User: What chemical problem does this site on YceD, the large ribosomal RNA subunit accumulation protein from Gammaproteobacteria, pose for a minibinder?
Target: MDELPEYIYPARLAGQGRRLRGLMRLANMARLAEWIETRDGSVAVEAAFFDTDEGLHRAHGEVSGTLTVRCQRCMEPMELPVRSGLKLQFVEEASKIEPEDDYEIVRMTRGPTSLLEVIEDELILALPMAPMHPEGRCSATSTTQSSKSPLAEASEPLRGH
Starting binder: NVYARWSESRQRQQRRHLERAYRRGGKSESFREFIQRNREILEEMAAATEDEDFRRFLEELLRRN

Here is the predicted structure of the unmutated complex.
Amino acid sequence: MDELPEYIYPARLAGQGRRLRGLMRLANMARLAEWIETRDGSVAVEAAFFDTDEGLHRAHGEVSGTLTVRCQRCMEPMELPVRSGLKLQFVEEASKIEPEDDYEIVRMTRGPTSLLEVIEDELILALPMAPMHPEGRCSATSTTQSSKSPLAEASEPLRGH
Amino acid sequence: NVYARWSESRQRQQRRHLERAYRRGGKSESFREFIQRNREILEEMAAATEDEDFRRFLEELLRRN
Repeated sequence: MDELPEYIYPARLAGQGRRLRGLMRLANMARLAEWIETRDGSVAVEAAFFDTDEGLHRAHGEVSGTLTVRCQRCMEPMELPVRSGLKLQFVEEASKIEPEDDYEIVRMTRGPTSLLEVIEDELILALPMAPMHPEGRCSATSTTQSSKSPLAEASEPLRGH
Repeated sequence: NVYARWSESRQRQQRRHLERAYRRGGKSESFREFIQRNREILEEMAAATEDEDFRRFLEELLRRN
């Protein structure tokens, strides 16, 4: 898959009924960087742009990839697969139009619109606020018991909830 | 308590993220799923915060979703 542009013209894409499919590099996502441990790699993005009968500019799509975050139980890195749906409505910057339920608003300026910022927002929203390895998958040196190991006195598991 | 272990900087970061996400689409499917996935830590935040405006915001989010 080819790398997608960072900037797009959503109203034009919607009027043309265009589909975008490609990669976006994590290294270019400065806000996401505050939430993840490494910026290597890319995410896959698909988006179908369309106009509704009422003239609204929308896109449906998906973002998918794997992010590296810090487990909040053992404080070690963990890989987190993400797959998040996109439901976007693009409005003029001064528009008073409110979307129907389920859509996120993206305000278009007079110039191009940042696809990168849109995808970055979705990725940050897809992250758990307190990511943790599945129960029993943290390292034995840092965390709860994950096997039938006889080291019962090492430490008690941290209970969540 | 995961929230209590966060630095002040992390707590502010999470608040800014939550407020930005709400402004972008507080009725969106993605935002509802986010609140539901994180209900327990959001409840911890609401119980722990000393900022009354933020507490009311969190309580309203939890009530509506």

Expert: The binder must cover greasy target side chains, including W35, L125 and M129, while accommodating the acids D102, E104, D121 and E122 and the basic R31. All structures and effects here are computed predictions, not measurements. Each mutant is compared with the baseline, the best design so far.

User: Binder E29, in helix 2, rests against target D102. Might E to R at position 29 be expected to weaken binding?

Expert: No; binding should be similar. R29 keeps that contact and hydrogen-bonds to target G85's backbone, but binder R20 and R24 each lose a salt bridge, perhaps cancelling the gain. The baseline stays.

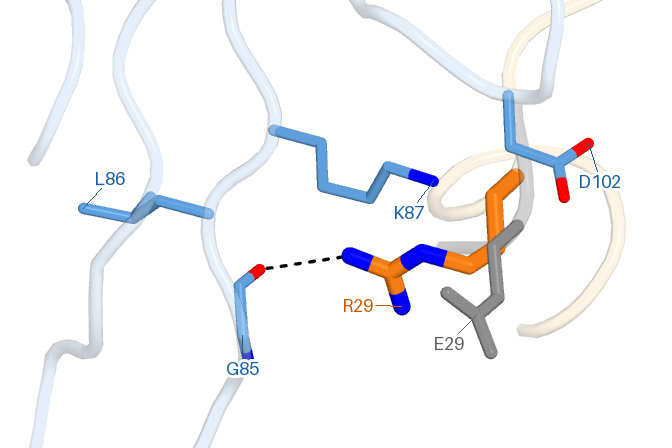
E to R at position 29 near target G85 and D102, with the old side chain gray, the new orange and target residues blue. The close-ups each come from a single predicted structure, whose polar contacts are dashed; some don't hold up in repeat predictions, and the text doesn't count them.

User: Binder loop residue K27 pairs backbones with target D102. Any binding benefit from K to E at position 27?

Expert: None; it's a predicted liability. E27 has no lasting contact, the binder shifts, and its R24 lets go of target I105 and D121. The acidic surface probably repels the glutamate.

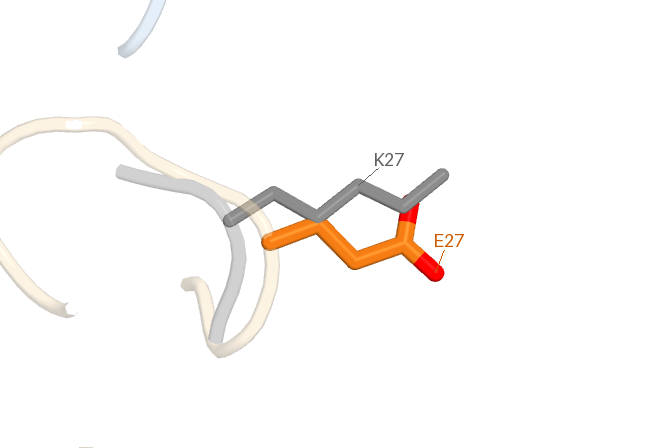
K to E at position 27, with the old binder overlaid on the new pose.

User: Binder A21, in helix 1, grazes target L125. So if I introduce A to G at position 21, does binding go down?

Expert: Yes, it drops in the prediction. That light contact disappears, and glycine may also loosen the helix.

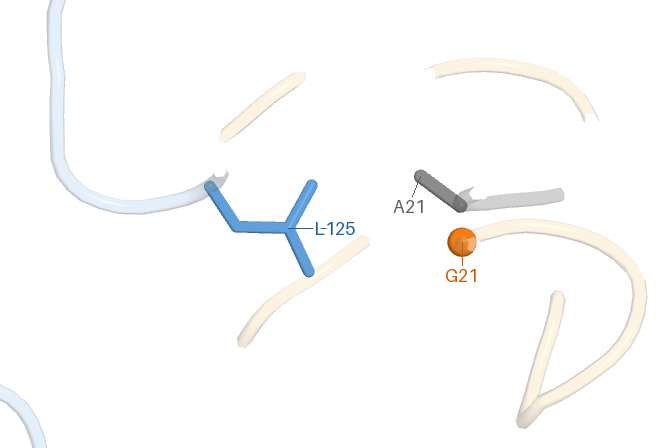
A to G at position 21, beside target L125.

User: In binder helix 2, R32 salt-bridges target D102, while N38 lies against target M129 and hydrogen-bonds to its backbone. Are R to Y at position 32 and N to F at position 38 likely to be harmful together?

Expert: Yes, likely very harmful. No reliable binding arrangement emerges. Aromatic replacements probably cannot supply those polar bonds, though either mutation could be responsible.

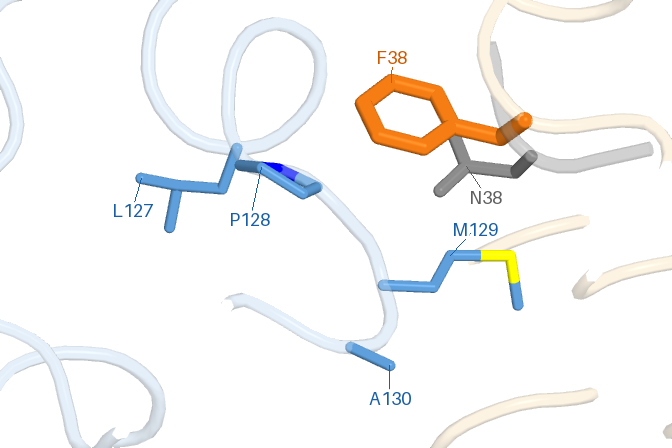
N to F at position 38, overlaid on the earlier pose near target M129.

User: Binder Q14 touches target W35 and M129, bonding to the latter's backbone; binder E29 meets target D102. Claim: with Q to L at position 14 and E to L at position 29, binding is about equal. True or false?

Expert: False; the mutant is predicted to bind worse. L14 keeps the packing without the hydrogen bond, and L29 only brushes target D102. Either loss could matter.

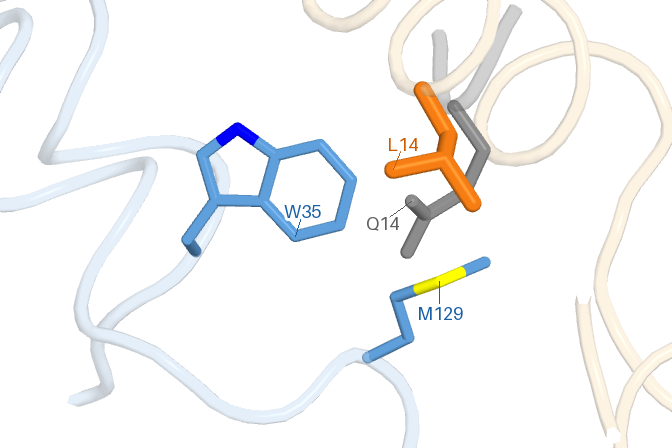
Q to L at position 14, with target W35 and M129.

User: Binder G25, in the loop, skims target Y103. Might G to P at position 25 be expected to weaken binding?

Expert: Yes, much poorer binding is expected. Proline reaches target I105, but binder R24 and K27 lose their backbone bonds to target I105 and D102. Its rigid ring probably distorts the turn.

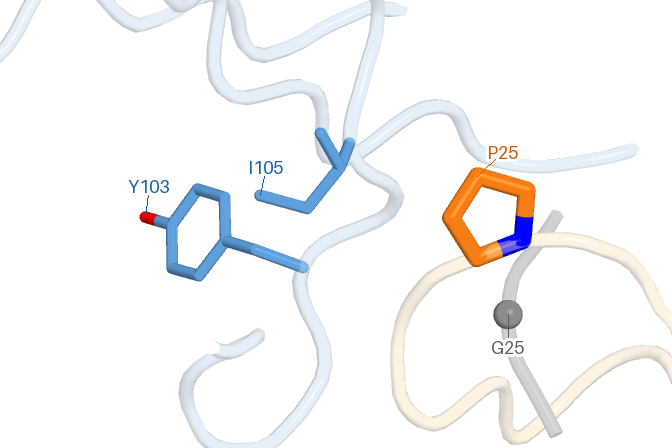
G to P at position 25, with target Y103 and I105.

User: In binder helix 2, E40 has no regular partner and I41 leans on target M129. Any benefit from E to Q at position 40 with I to R at position 41?

Expert: None; the predicted loss is large, and the complex becomes uncertain. Putting charge against methionine is a plausible cause, though the mutations aren't separated.

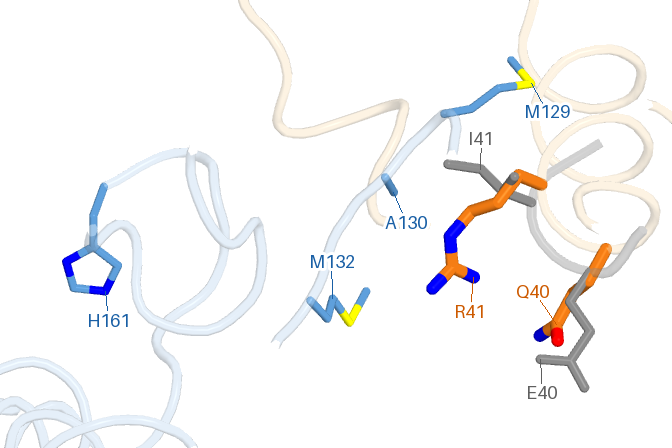
E to Q at position 40 and I to R at position 41, near target M129 and A130.

User: Binder S28 touches target E104, and binder R37 hydrogen-bonds to target L125's backbone. If I introduce S to K at position 28 and R to F at position 37, does binding go down?

Expert: Yes, a drop is predicted. K28 bonds to target Y103's backbone and F37 meets target P128, but the binder shifts. Losing its backbone pairing with target D102 and I105 may outweigh those gains.

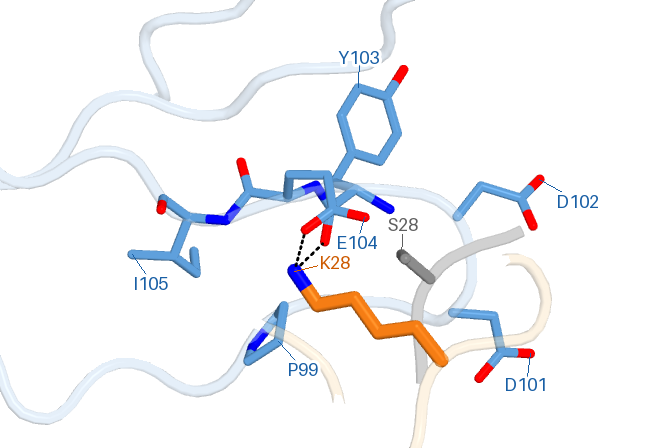
S to K at position 28, near target D102, Y103 and E104.

User: Binder R20 salt-bridges target D121 despite nearby target R31, and binder L42 contacts target M129. Are R to Q at position 20 and L to W at position 42 likely to be harmful?

Expert: Yes, likely harmful. Q20 loses contact, W42 still meets target M129, and the binder moves, shedding hydrogen bonds from its W6, Q13 and Q14. Lost charge or added bulk could explain it.

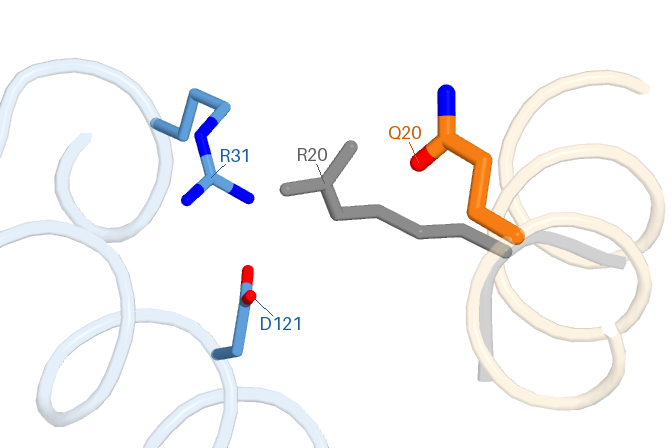
R to Q at position 20, with target R31 and D121.

User: Binder Q13 hydrogen-bonds to target E34 and touches target W35; binder E29 sits against target D102. Claim: Q to E at position 13 with E to L at position 29 leaves binding about equal. True or false?

Expert: False; predicted binding is far worse, with no dependable placement. E13 would face another acid, suggesting repulsion, but L29 may contribute.

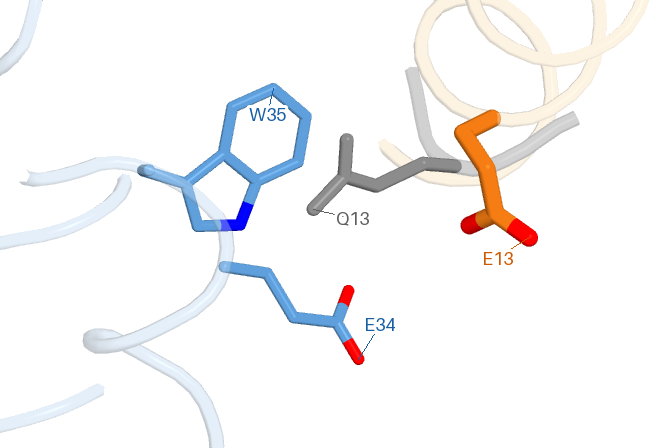
Q to E at position 13, with target E34 and W35.

User: Binder L42 nestles against target M129. Might L to N at position 42 alone be expected to weaken binding?

Expert: Yes, far poorer binding is expected, with no convincing complex. A polar amide probably disrupts the greasy pocket around that methionine, or the binder's own core.

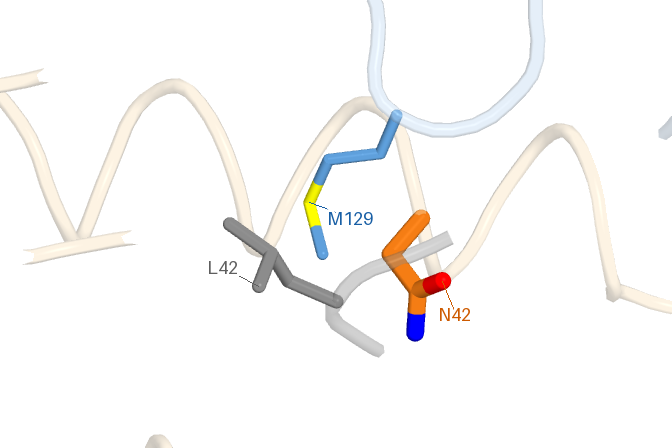
L to N at position 42, overlaid on the earlier pose beside target M129.

User: Binder H17 contacts target W35, I124 and L125, and binder E29 contacts target D102. Any benefit from H to E at position 17 with E to K at position 29?

Expert: Yes, a predicted benefit, and both enter the baseline. E17 salt-bridges target R31 while still touching target W35 and I124. K29 only grazes target D102, but may relieve acid-to-acid repulsion. Either could help.

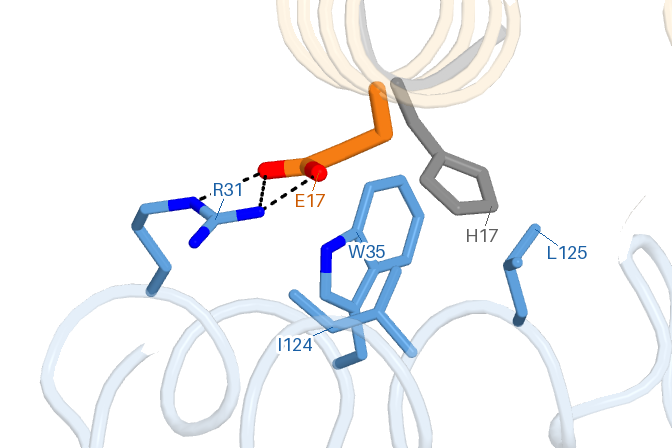
H to E at position 17, with target R31, W35, I124 and L125.

User: Binder E17 now pairs with target R31. If I introduce E to K at position 17, does binding go down?

Expert: Yes, it is predicted to drop. K17 keeps the packing and bonds to the backbones of target I124 and L127, but the salt bridge disappears. This suggests target R31 prefers an acidic neighbor.

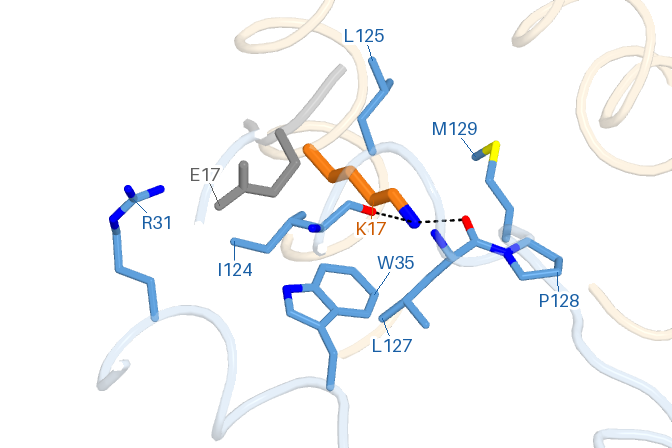
E to K at position 17, with target R31, W35, I124 and L127.

User: Binder R24 salt-bridges target E104 and D121 and pairs backbones with target I105; binder F31 brushes target L125. Are R to K at position 24 and F to V at position 31 likely to be harmful?

Expert: No, likely neutral, so the baseline stays. K24 loses the backbone bond but retains both bridges and reaches target L125, which V31 still brushes. Keeping the charge may be enough.

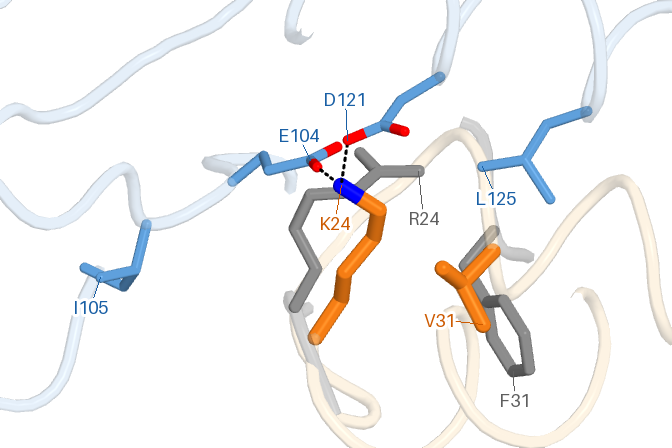
R to K at position 24 and F to V at position 31, with target E104, I105, D121 and L125.

User: Binder Q13 bonds to target E34 and touches target W35, while binder S28 now meets target D102. Claim: Q to N at position 13 with S to T at position 28 leaves binding about equal. True or false?

Expert: False; the mutant is predicted to bind better and becomes the baseline. Both residues keep their partners, so their own contacts don't explain it. A new salt bridge from binder K27 to target E98 may help.

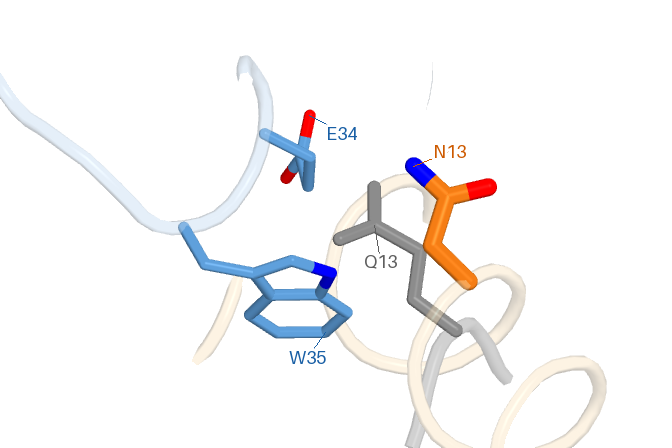
Q to N at position 13, with target E34 and W35.

User: Binder S30, early in helix 2, makes only glancing contact with target D102 and E104. Might S to K at position 30 be expected to weaken binding?

Expert: No; it should bind better, and it is kept. K30 salt-bridges target E104 and E122, bonds to target G85's backbone and lies against target L125. Lysine's length and charge seem to suit this acidic recess.

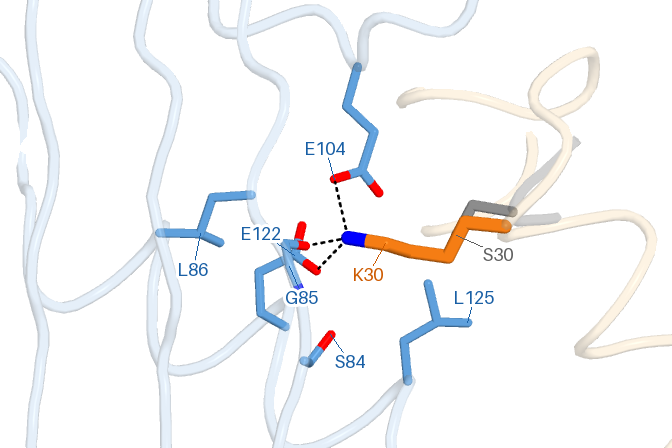
S to K at position 30, with target G85, E104, E122 and L125.

User: Which design is best overall?

Expert: That last mutant, confidently modelled and predicted to bind far better than the start. It carries N13, E17, T28, K29 and K30.
Final binder: NVYARWSESRQRNQRRELERAYRRGGKTKKFREFIQRNREILEEMAAATEDEDFRRFLEELLRRN

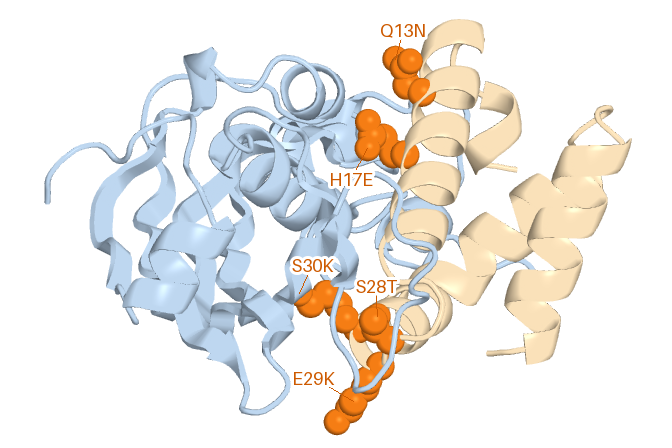
The final complex, with the target pale blue, the binder pale orange and changed side chains as orange spheres.

User: What does this target want from a binder?

Expert: The predictions favor positive side chains at binder positions 20, 24, 27 and 30, facing target E98, E104, E117, D121 and E122, and an acid at binder position 17 opposite target R31. Around target M129, they favor the binder's nonpolar F34, I41, L42 and M45. Neutral amides appear to suit binder positions 13, 14 and 38, near target E34, W35 and M129, though that evidence comes from paired mutations.

They disfavor glycine at binder position 21, proline at 25, glutamate at 27, lysine at 17 and asparagine at 42. Less certainly, they argue against an acid at 13, a charge at 41, and new packing that costs existing polar bonds.